# Shaping a nanobody against glycine cleavage system H protein

The surface covered by the nanobody combined exposed strands, their neighboring loops and a short helical stretch, with acidic side chains scattered around hydrophobic ones. It belonged to the lipoyl-binding domain of glycine cleavage system H protein from *Allorhizobium ampelinum*.

Target sequence: IATVGITAHAAEQLGDLVFVELPEVGATFAKDGQAATVESVKAASDVYCPLDGEVTEINQAIVDDPSLVNSDPRGAGWFFKLK

Starting nanobody: QVQLVETGGGLVQPGGSLRLSCTASGYTFSKYMMNWVRQAPGKGLEWLSGINGAGDRAYYVDSVKGRFTISRDNAKNTLYLQMNSLQPDDTAVYFCARLTRGRRPLGLGGYWGQGTQVTVSS

Computed backbone of the complex, before any changes:
Amino acid sequence: IATVGITAHAAEQLGDLVFVELPEVGATFAKDGQAATVESVKAASDVYCPLDGEVTEINQAIVDDPSLVNSDPRGAGWFFKLK
Amino acid sequence: QVQLVETGGGLVQPGGSLRLSCTASGYTFSKYMMNWVRQAPGKGLEWLSGINGAGDRAYYVDSVKGRFTISRDNAKNTLYLQMNSLQPDDTAVYFCARLTRGRRPLGLGGYWGQGTQVTVSS
């Protein structure tokens, strides 16, 4: 089981996020497959799956309020979980 | 059921100001980022500004920075947009929106009010 997110450095480089799209629970990905999308005011960027796996859980809180990714990237700002 | 109701639109002369309000009900307002989006006559939707749930981070497209200020009062479940230095190109219907998960373009999801008309004309 792995928890996927972005680093504090990556969150700073992207700038304040205004939109997050997460995968569906049950979706499967190969390593480096596009699993999520984030958007700042000016740009969208992809979040790639770090391992082969199946999504078991998503963090609805960052969809509801994307600023959590910037303010707490290692805690409340997690994206999804894989098995 | 989520409801969003915009008020405060109207006719204003160039250089004038308006303050838009959006009253929210049917959900825990303070947990969600809120947004203002406009649609000028004959054009698509344009996202203008957003504010996080706590109200301490605000975001703007470049064309409105310095002129528009988004704010919220979580105790009153109300979102605001203060619009200063209005110009004819700001003429549009202005929508309050809670955008949901999904890909762009705007308008494919979320909760939207009915909109309020802002007309900037001599």

All structures and binding outcomes here were computed, not measured. Each trial altered the best design so far, called the incumbent. Numbering runs sequentially along each chain rather than following an antibody scheme.

## The CDR2 and CDR3 loops

Trial 1 made A54N+R57T in CDR2. The starting nanobody had no reliably predicted placement, so neither original residue had assignable contacts. When the pair was modeled, the complex was destabilized. The placement remained uncertain, leaving no structural explanation.

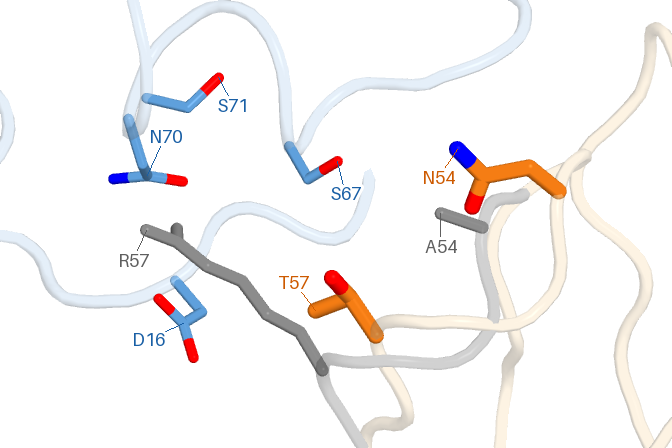
A54N+R57T near target Asp16, Ser67, Asn70 and Ser71, with old side chains gray, new ones orange and target residues blue. Throughout, dashed lines are the polar contacts of just the one model drawn; the discussion ignores those that don't recur across predictions.

Trial 2 made L99N+T100V+L108E in CDR3, again at positions without known contacts. The set was predicted to benefit binding and was carried forward. Binder Asn99 now grazed target Val63 and Asp64, Val100 brushed target Val18 and Phe19, and Glu108 had no consistent partner. No single substitution could be credited.

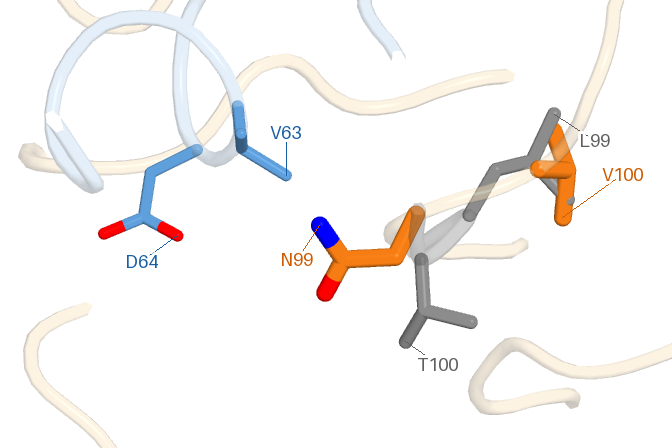
L99N+T100V near target Val63 and Asp64, with the old binder laid onto the new pose.

Trial 3 made R57H+P105R. Binder Arg57 had formed a salt bridge with target Asp16, whereas Pro105 had made no lasting contact. In predicted binding, a large advantage went to the variant, which became the incumbent.

His57 had no steady partner, but Arg105 paired with target Glu21. Hydrogen bonds appeared from Asn99 to target Asp64 and from Arg103 to the backbone of target Ser40, while Arg101 left target Phe19 and Gly102 lost its backbone bond to target Glu39. Extra positive charge in CDR3 plausibly suited this acidic surface, although neither substitution was tested alone.

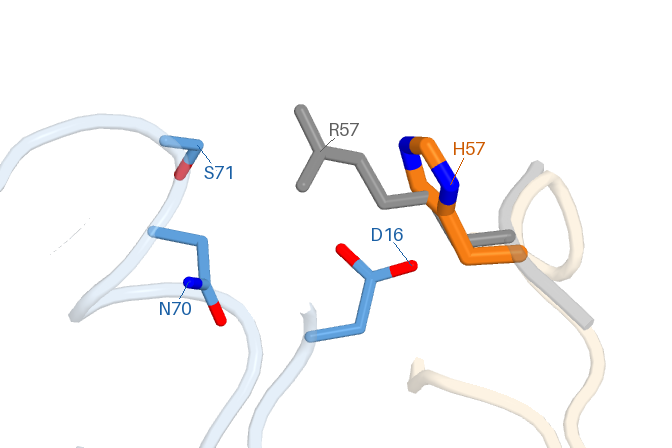
R57H near target Asp16, Asn70 and Ser71.

## Around target Glu39 and Val41

Trial 4 made R103K+R105L. Binder Arg103 had rested against target Phe19 and Val41, held target Glu39 by a salt bridge and a backbone hydrogen bond, and bonded to the backbone of target Ser40 and Val41. Arg105 had paired with target Glu21. Predicted binding deteriorated sharply, and no dependable placement remained. Lysine keeps the charge but lacks arginine's broad array of hydrogen-bond donors, and leucine cannot form a salt bridge, so either could have contributed.

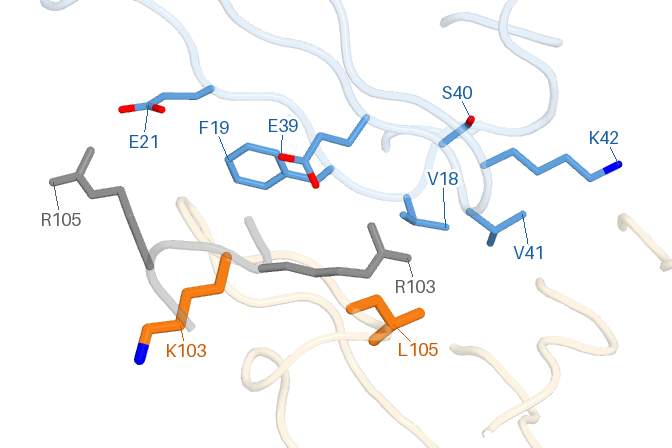
R103K+R105L among target Phe19, Glu21, Glu39, Ser40 and Val41.

Trial 5 made M33R+N52H+R103M, touching all three loops. Binder Met33 had packed against target Val18 and Pro66 and shared a backbone hydrogen bond with target Asp64. Asn52 had lain against target Ser67, and Arg103 had held its network around target Glu39. Computed affinity fell far below the incumbent's, and the variant could not be placed with confidence. Putting charge into a hydrophobic contact while removing it from a salt bridge was a plausible cause.

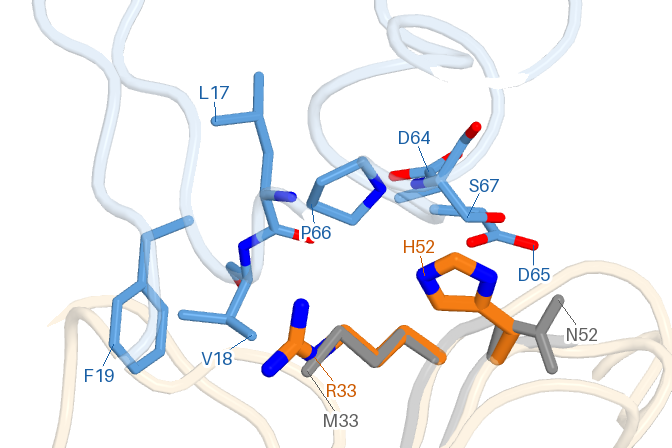
M33R+N52H near target Val18, Asp64, Pro66 and Ser67, with the variant laid onto the earlier pose.

## The patch at target Val18 and Phe19

Trial 6 made V100Y, replacing a valine that packed against target Phe19. When tyrosine was modeled, the complex was destabilized. The ring only skimmed target Val18 and Phe19, suggesting that it gave up the valine's packing without supplying a replacement.

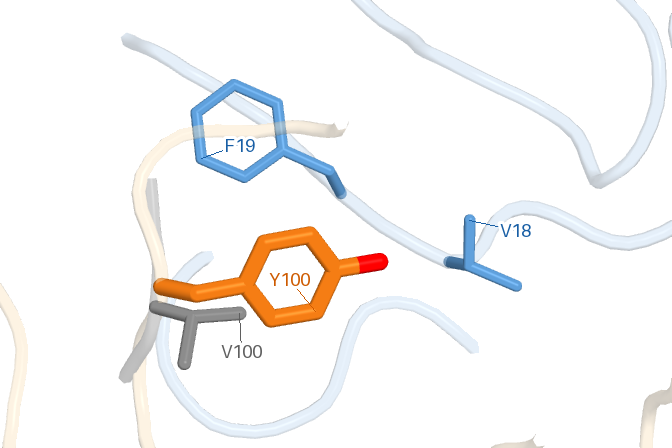
V100Y beside target Val18 and Phe19.

Trial 7 made V100W at the same contact with target Phe19. Tryptophan was predicted to be beneficial and joined the incumbent. It packed against target Val18 and Phe19 and hydrogen-bonded to the Val18 backbone. Given the tyrosine result, the indole's particular shape and NH donor probably mattered more than aromatic bulk.

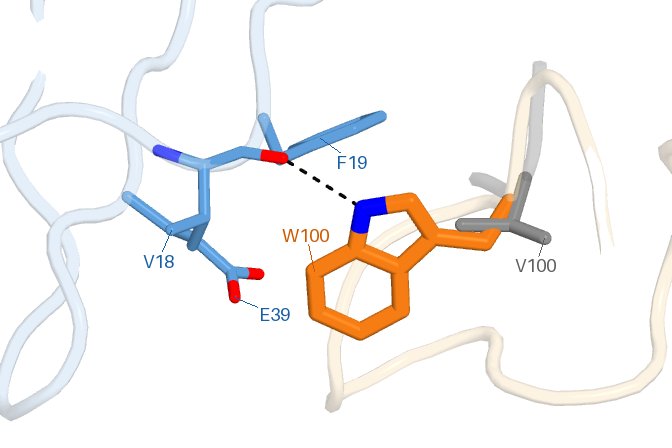
V100W beside target Val18, Phe19 and Glu39.

Trial 8 made N99L+W100T+R103F. Binder Asn99 had bonded to target Asp64, Trp100 had covered the hydrophobic patch, and Arg103 had engaged target Glu39 through Val41. The predicted advantage lay heavily with the incumbent.

Leu99 and Thr100 made only glancing contacts. Phe103 packed against target Val18 and Glu39 and kept the backbone bond to Glu39, but lacked arginine's other polar links. Binder Tyr32 and Met33 also lost their contacts with target Asp64, so the disturbance apparently spread beyond CDR3.

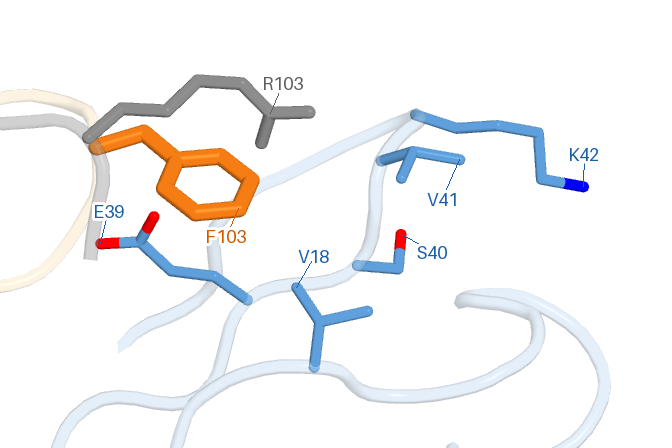
R103F among target Val18, Glu39, Ser40 and Val41.

Trial 9 made M33Q+N99L+R103L, replacing the methionine on target Val18 and Pro66 and the polar partners of target Asp64 and Glu39. Modeled binding deteriorated greatly. Gln33 bonded to the backbone of target Val18 while Trp100 lost its hold there, and both leucines settled on target Phe19. The added hydrophobic packing seemed unable to repay the lost polar bonds.

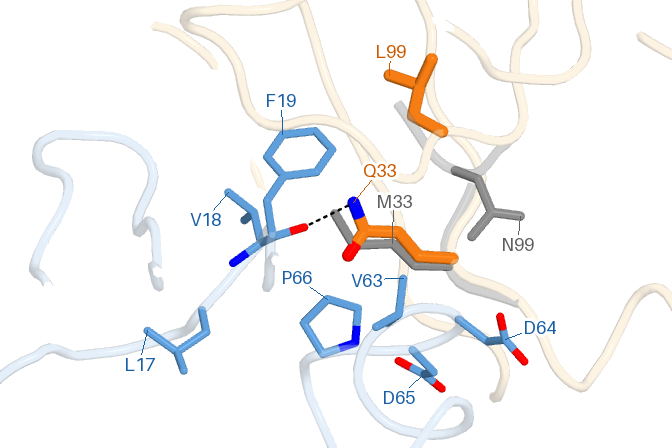
M33Q+N99L near target Val18, Phe19, Asp64 and Pro66.

Trial 10 made W100T alone, removing the indole from target Val18 and Phe19. Predicted affinity roughly matched that of the incumbent, which was retained. Thr100 scarcely reached target Phe19, and the salt bridge from Arg105 to target Glu21 disappeared. The contacts did not explain the tie, but it suggested that trial 8 had suffered mainly from its other substitutions.

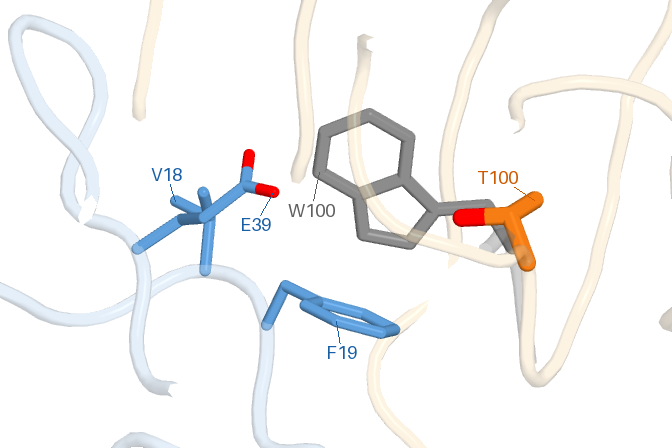
W100T beside target Val18, Phe19 and Glu39.

## The acidic rim

Trial 11 made M33I+A54G+R103Y. Binder Met33 had lain on target Val18 and Pro66, Ala54 had grazed target Asp65, and Arg103 had paired with target Glu39. In the model, the complex was strongly destabilized and had no clear arrangement. Losing the arginine was again a likely contributor, though its effect was not isolated.

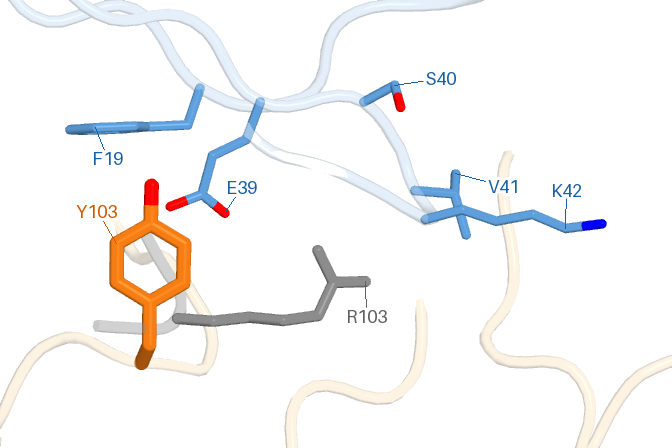
R103Y near target Phe19, Glu39, Ser40 and Val41, with the variant laid onto the earlier pose.

Trial 12 made H57R+N99L+W100T, restoring three starting residues. His57 had lacked a steady partner, Asn99 had bonded to target Asp64, and Trp100 had covered target Val18 and Phe19. The combination was predicted to be detrimental. Arg57 regained its salt bridge with target Asp16, Leu99 packed against target Phe19, and Thr100 made no lasting contact. Because W100T alone was neutral, the cost probably involved position 57 or 99.

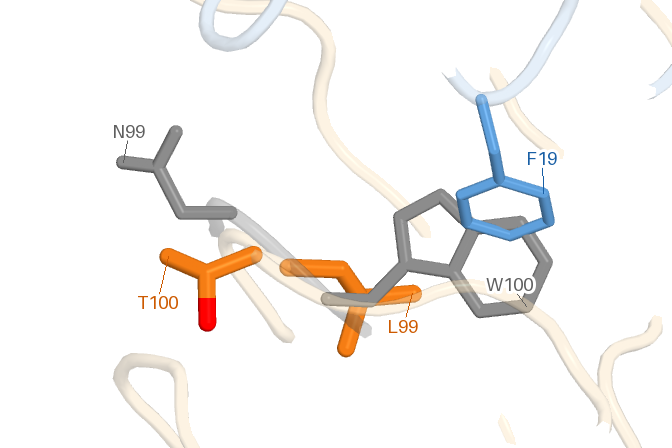
N99L+W100T near target Phe19, with the old binder laid onto the new pose.

Trial 13 made R101L, replacing an arginine that by then formed a salt bridge with target Glu21. The computed comparison strongly favored the incumbent. Leu101 packed against target Phe19 instead. This single substitution suggested that charge pairing was worth much more here than another hydrophobic contact.

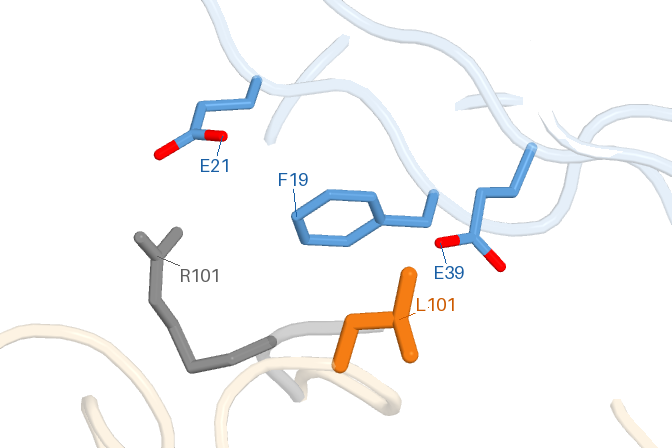
R101L among target Phe19, Glu21 and Glu39.

Trial 14 made Y59F+R103I. Binder Tyr59 had rested on target Asp16 and Val18, and Arg103 had engaged target Glu39 through Val41. Expected binding deteriorated steeply. Phe59 preserved the tyrosine's packing. Ile103 touched target Val18 and Val41 and kept the backbone bond to target Glu39, but lost the salt bridge and the other hydrogen bonds, making it the likelier cause.

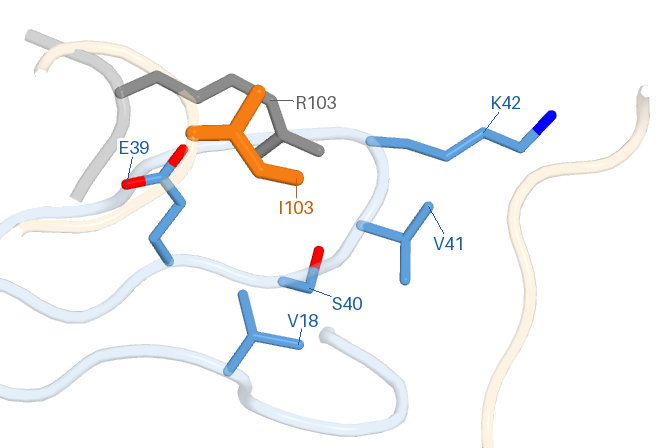
R103I among target Val18, Glu39, Ser40 and Val41.

## The helical stretch and the strand edge

Trial 15 made Y32R in CDR1, where tyrosine had packed against target Asp64. Predicted affinity decreased greatly. Arg32 kept that packing and added a salt bridge, yet Asn99 lost its bond to target Asp64, Gly53 its bond to target Asp65, and Asn52 its contact with target Ser67. The new charge pair apparently displaced a more valuable set of interactions.

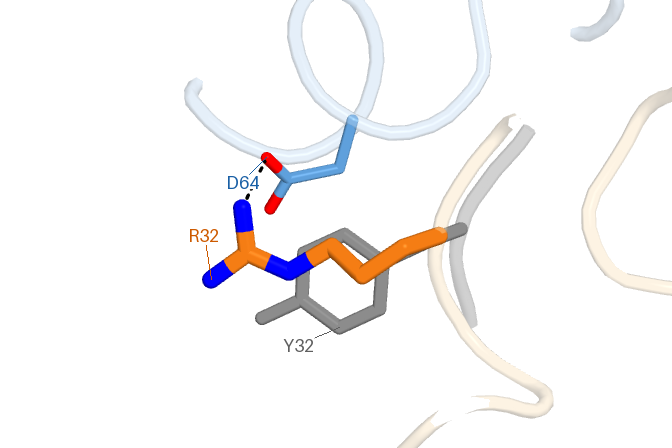
Y32R beside target Asp64.

Trial 16 made R103P, where arginine had used both backbone and side chain to hold target Glu39. When proline was modeled, the complex was severely destabilized, with no reliable placement. Proline lacks both the charge and a backbone NH, and it restricts loop shape; any of these could have mattered.

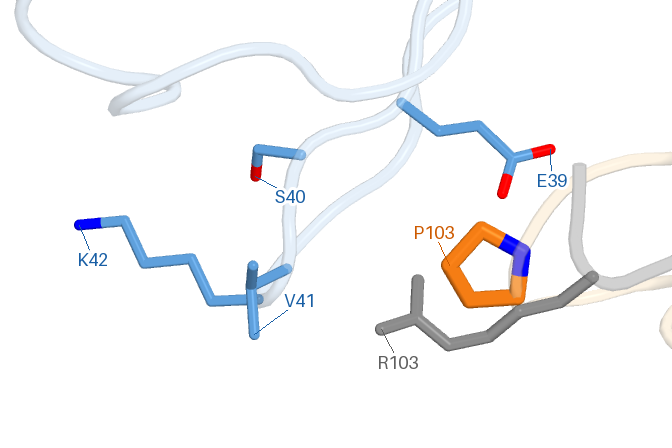
R103P near target Glu39, Ser40, Val41 and Lys42.

Trial 17 made G53I+Y59W+N99E. The Gly53 backbone had bonded to target Asp65, Tyr59 had covered target Asp16 and Val18, and Asn99 had bonded to target Asp64. The set was predicted to be highly detrimental, and its placement was uncertain. Crowding in CDR2 and repulsion between Glu99 and target Asp64 were both possible reasons.

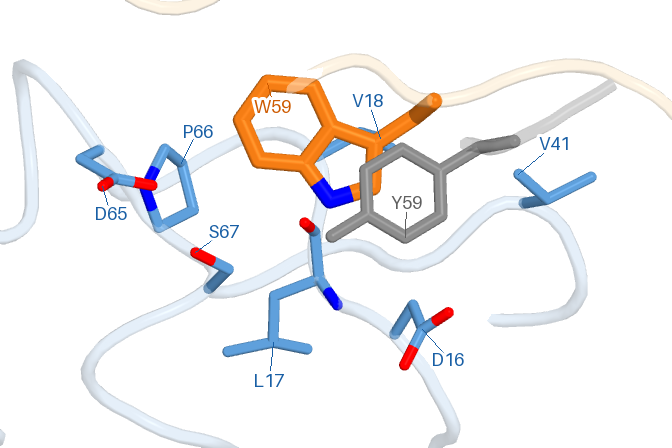
Y59W near target Asp16, Val18, Val41 and Pro66.

Trial 18 made K31D+Y32K+A54K. Binder Lys31 had brushed target Asp64 and Asp65, with Tyr32 packed against the former and Ala54 grazing the latter. The incumbent held a large predicted advantage. Asp31 and Lys32 made only faint contacts, and Lys54 none that lasted. Asn52 shifted to target Asp65 and His57 reached target Ser67, but Gly53 and Asn99 lost their hydrogen bonds. The resemblance to trial 15 suggested that Tyr32 helped align this region.

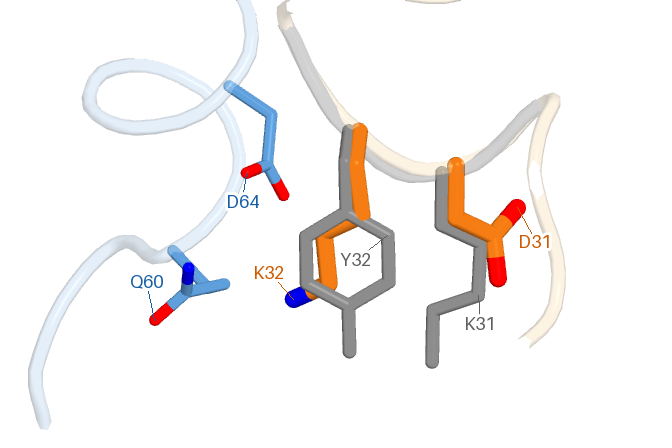
K31D+Y32K near target Gln60 and Asp64, with the old binder laid onto the new pose.

## The whole interface

The best design was the incumbent from trial 7, carrying R57H+L99N+T100W+P105R+L108E relative to the start. It had a confidently modeled interface and far better predicted binding than the starting nanobody.

Final nanobody: QVQLVETGGGLVQPGGSLRLSCTASGYTFSKYMMNWVRQAPGKGLEWLSGINGAGDHAYYVDSVKGRFTISRDNAKNTLYLQMNSLQPDDTAVYFCARNWRGRRRLGEGGYWGQGTQVTVSS

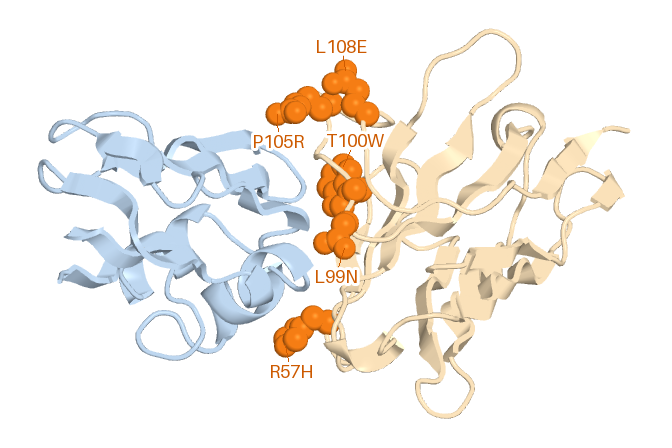
The final complex, with the target pale blue, the binder pale orange and side chains that differ from the start as orange spheres.

The predictions favored CDR3 arginines facing the target's glutamates: Arg101 at Glu21, and Arg103 at Glu39 and the adjoining backbone. Every variant lacking either fared far worse. Arg105 also reached target Glu21, although that bridge appeared dispensable.

Along the helical stretch, they favored uncharged binder residues: Tyr32 and Asn52 for packing, and Asn99 and the Gly53 backbone for hydrogen bonds. Around target Val18, the favored design placed the largely hydrophobic Met33, Tyr59, Trp100 and framework Trp47, though threonine served about as well at position 100. Of these positions, only 32 and 100 were tested singly.

The models argued against tyrosine at binder position 100, against trading polar CDR3 contacts for hydrophobic ones, and against putting positive charge at position 32 merely because the target nearby was acidic.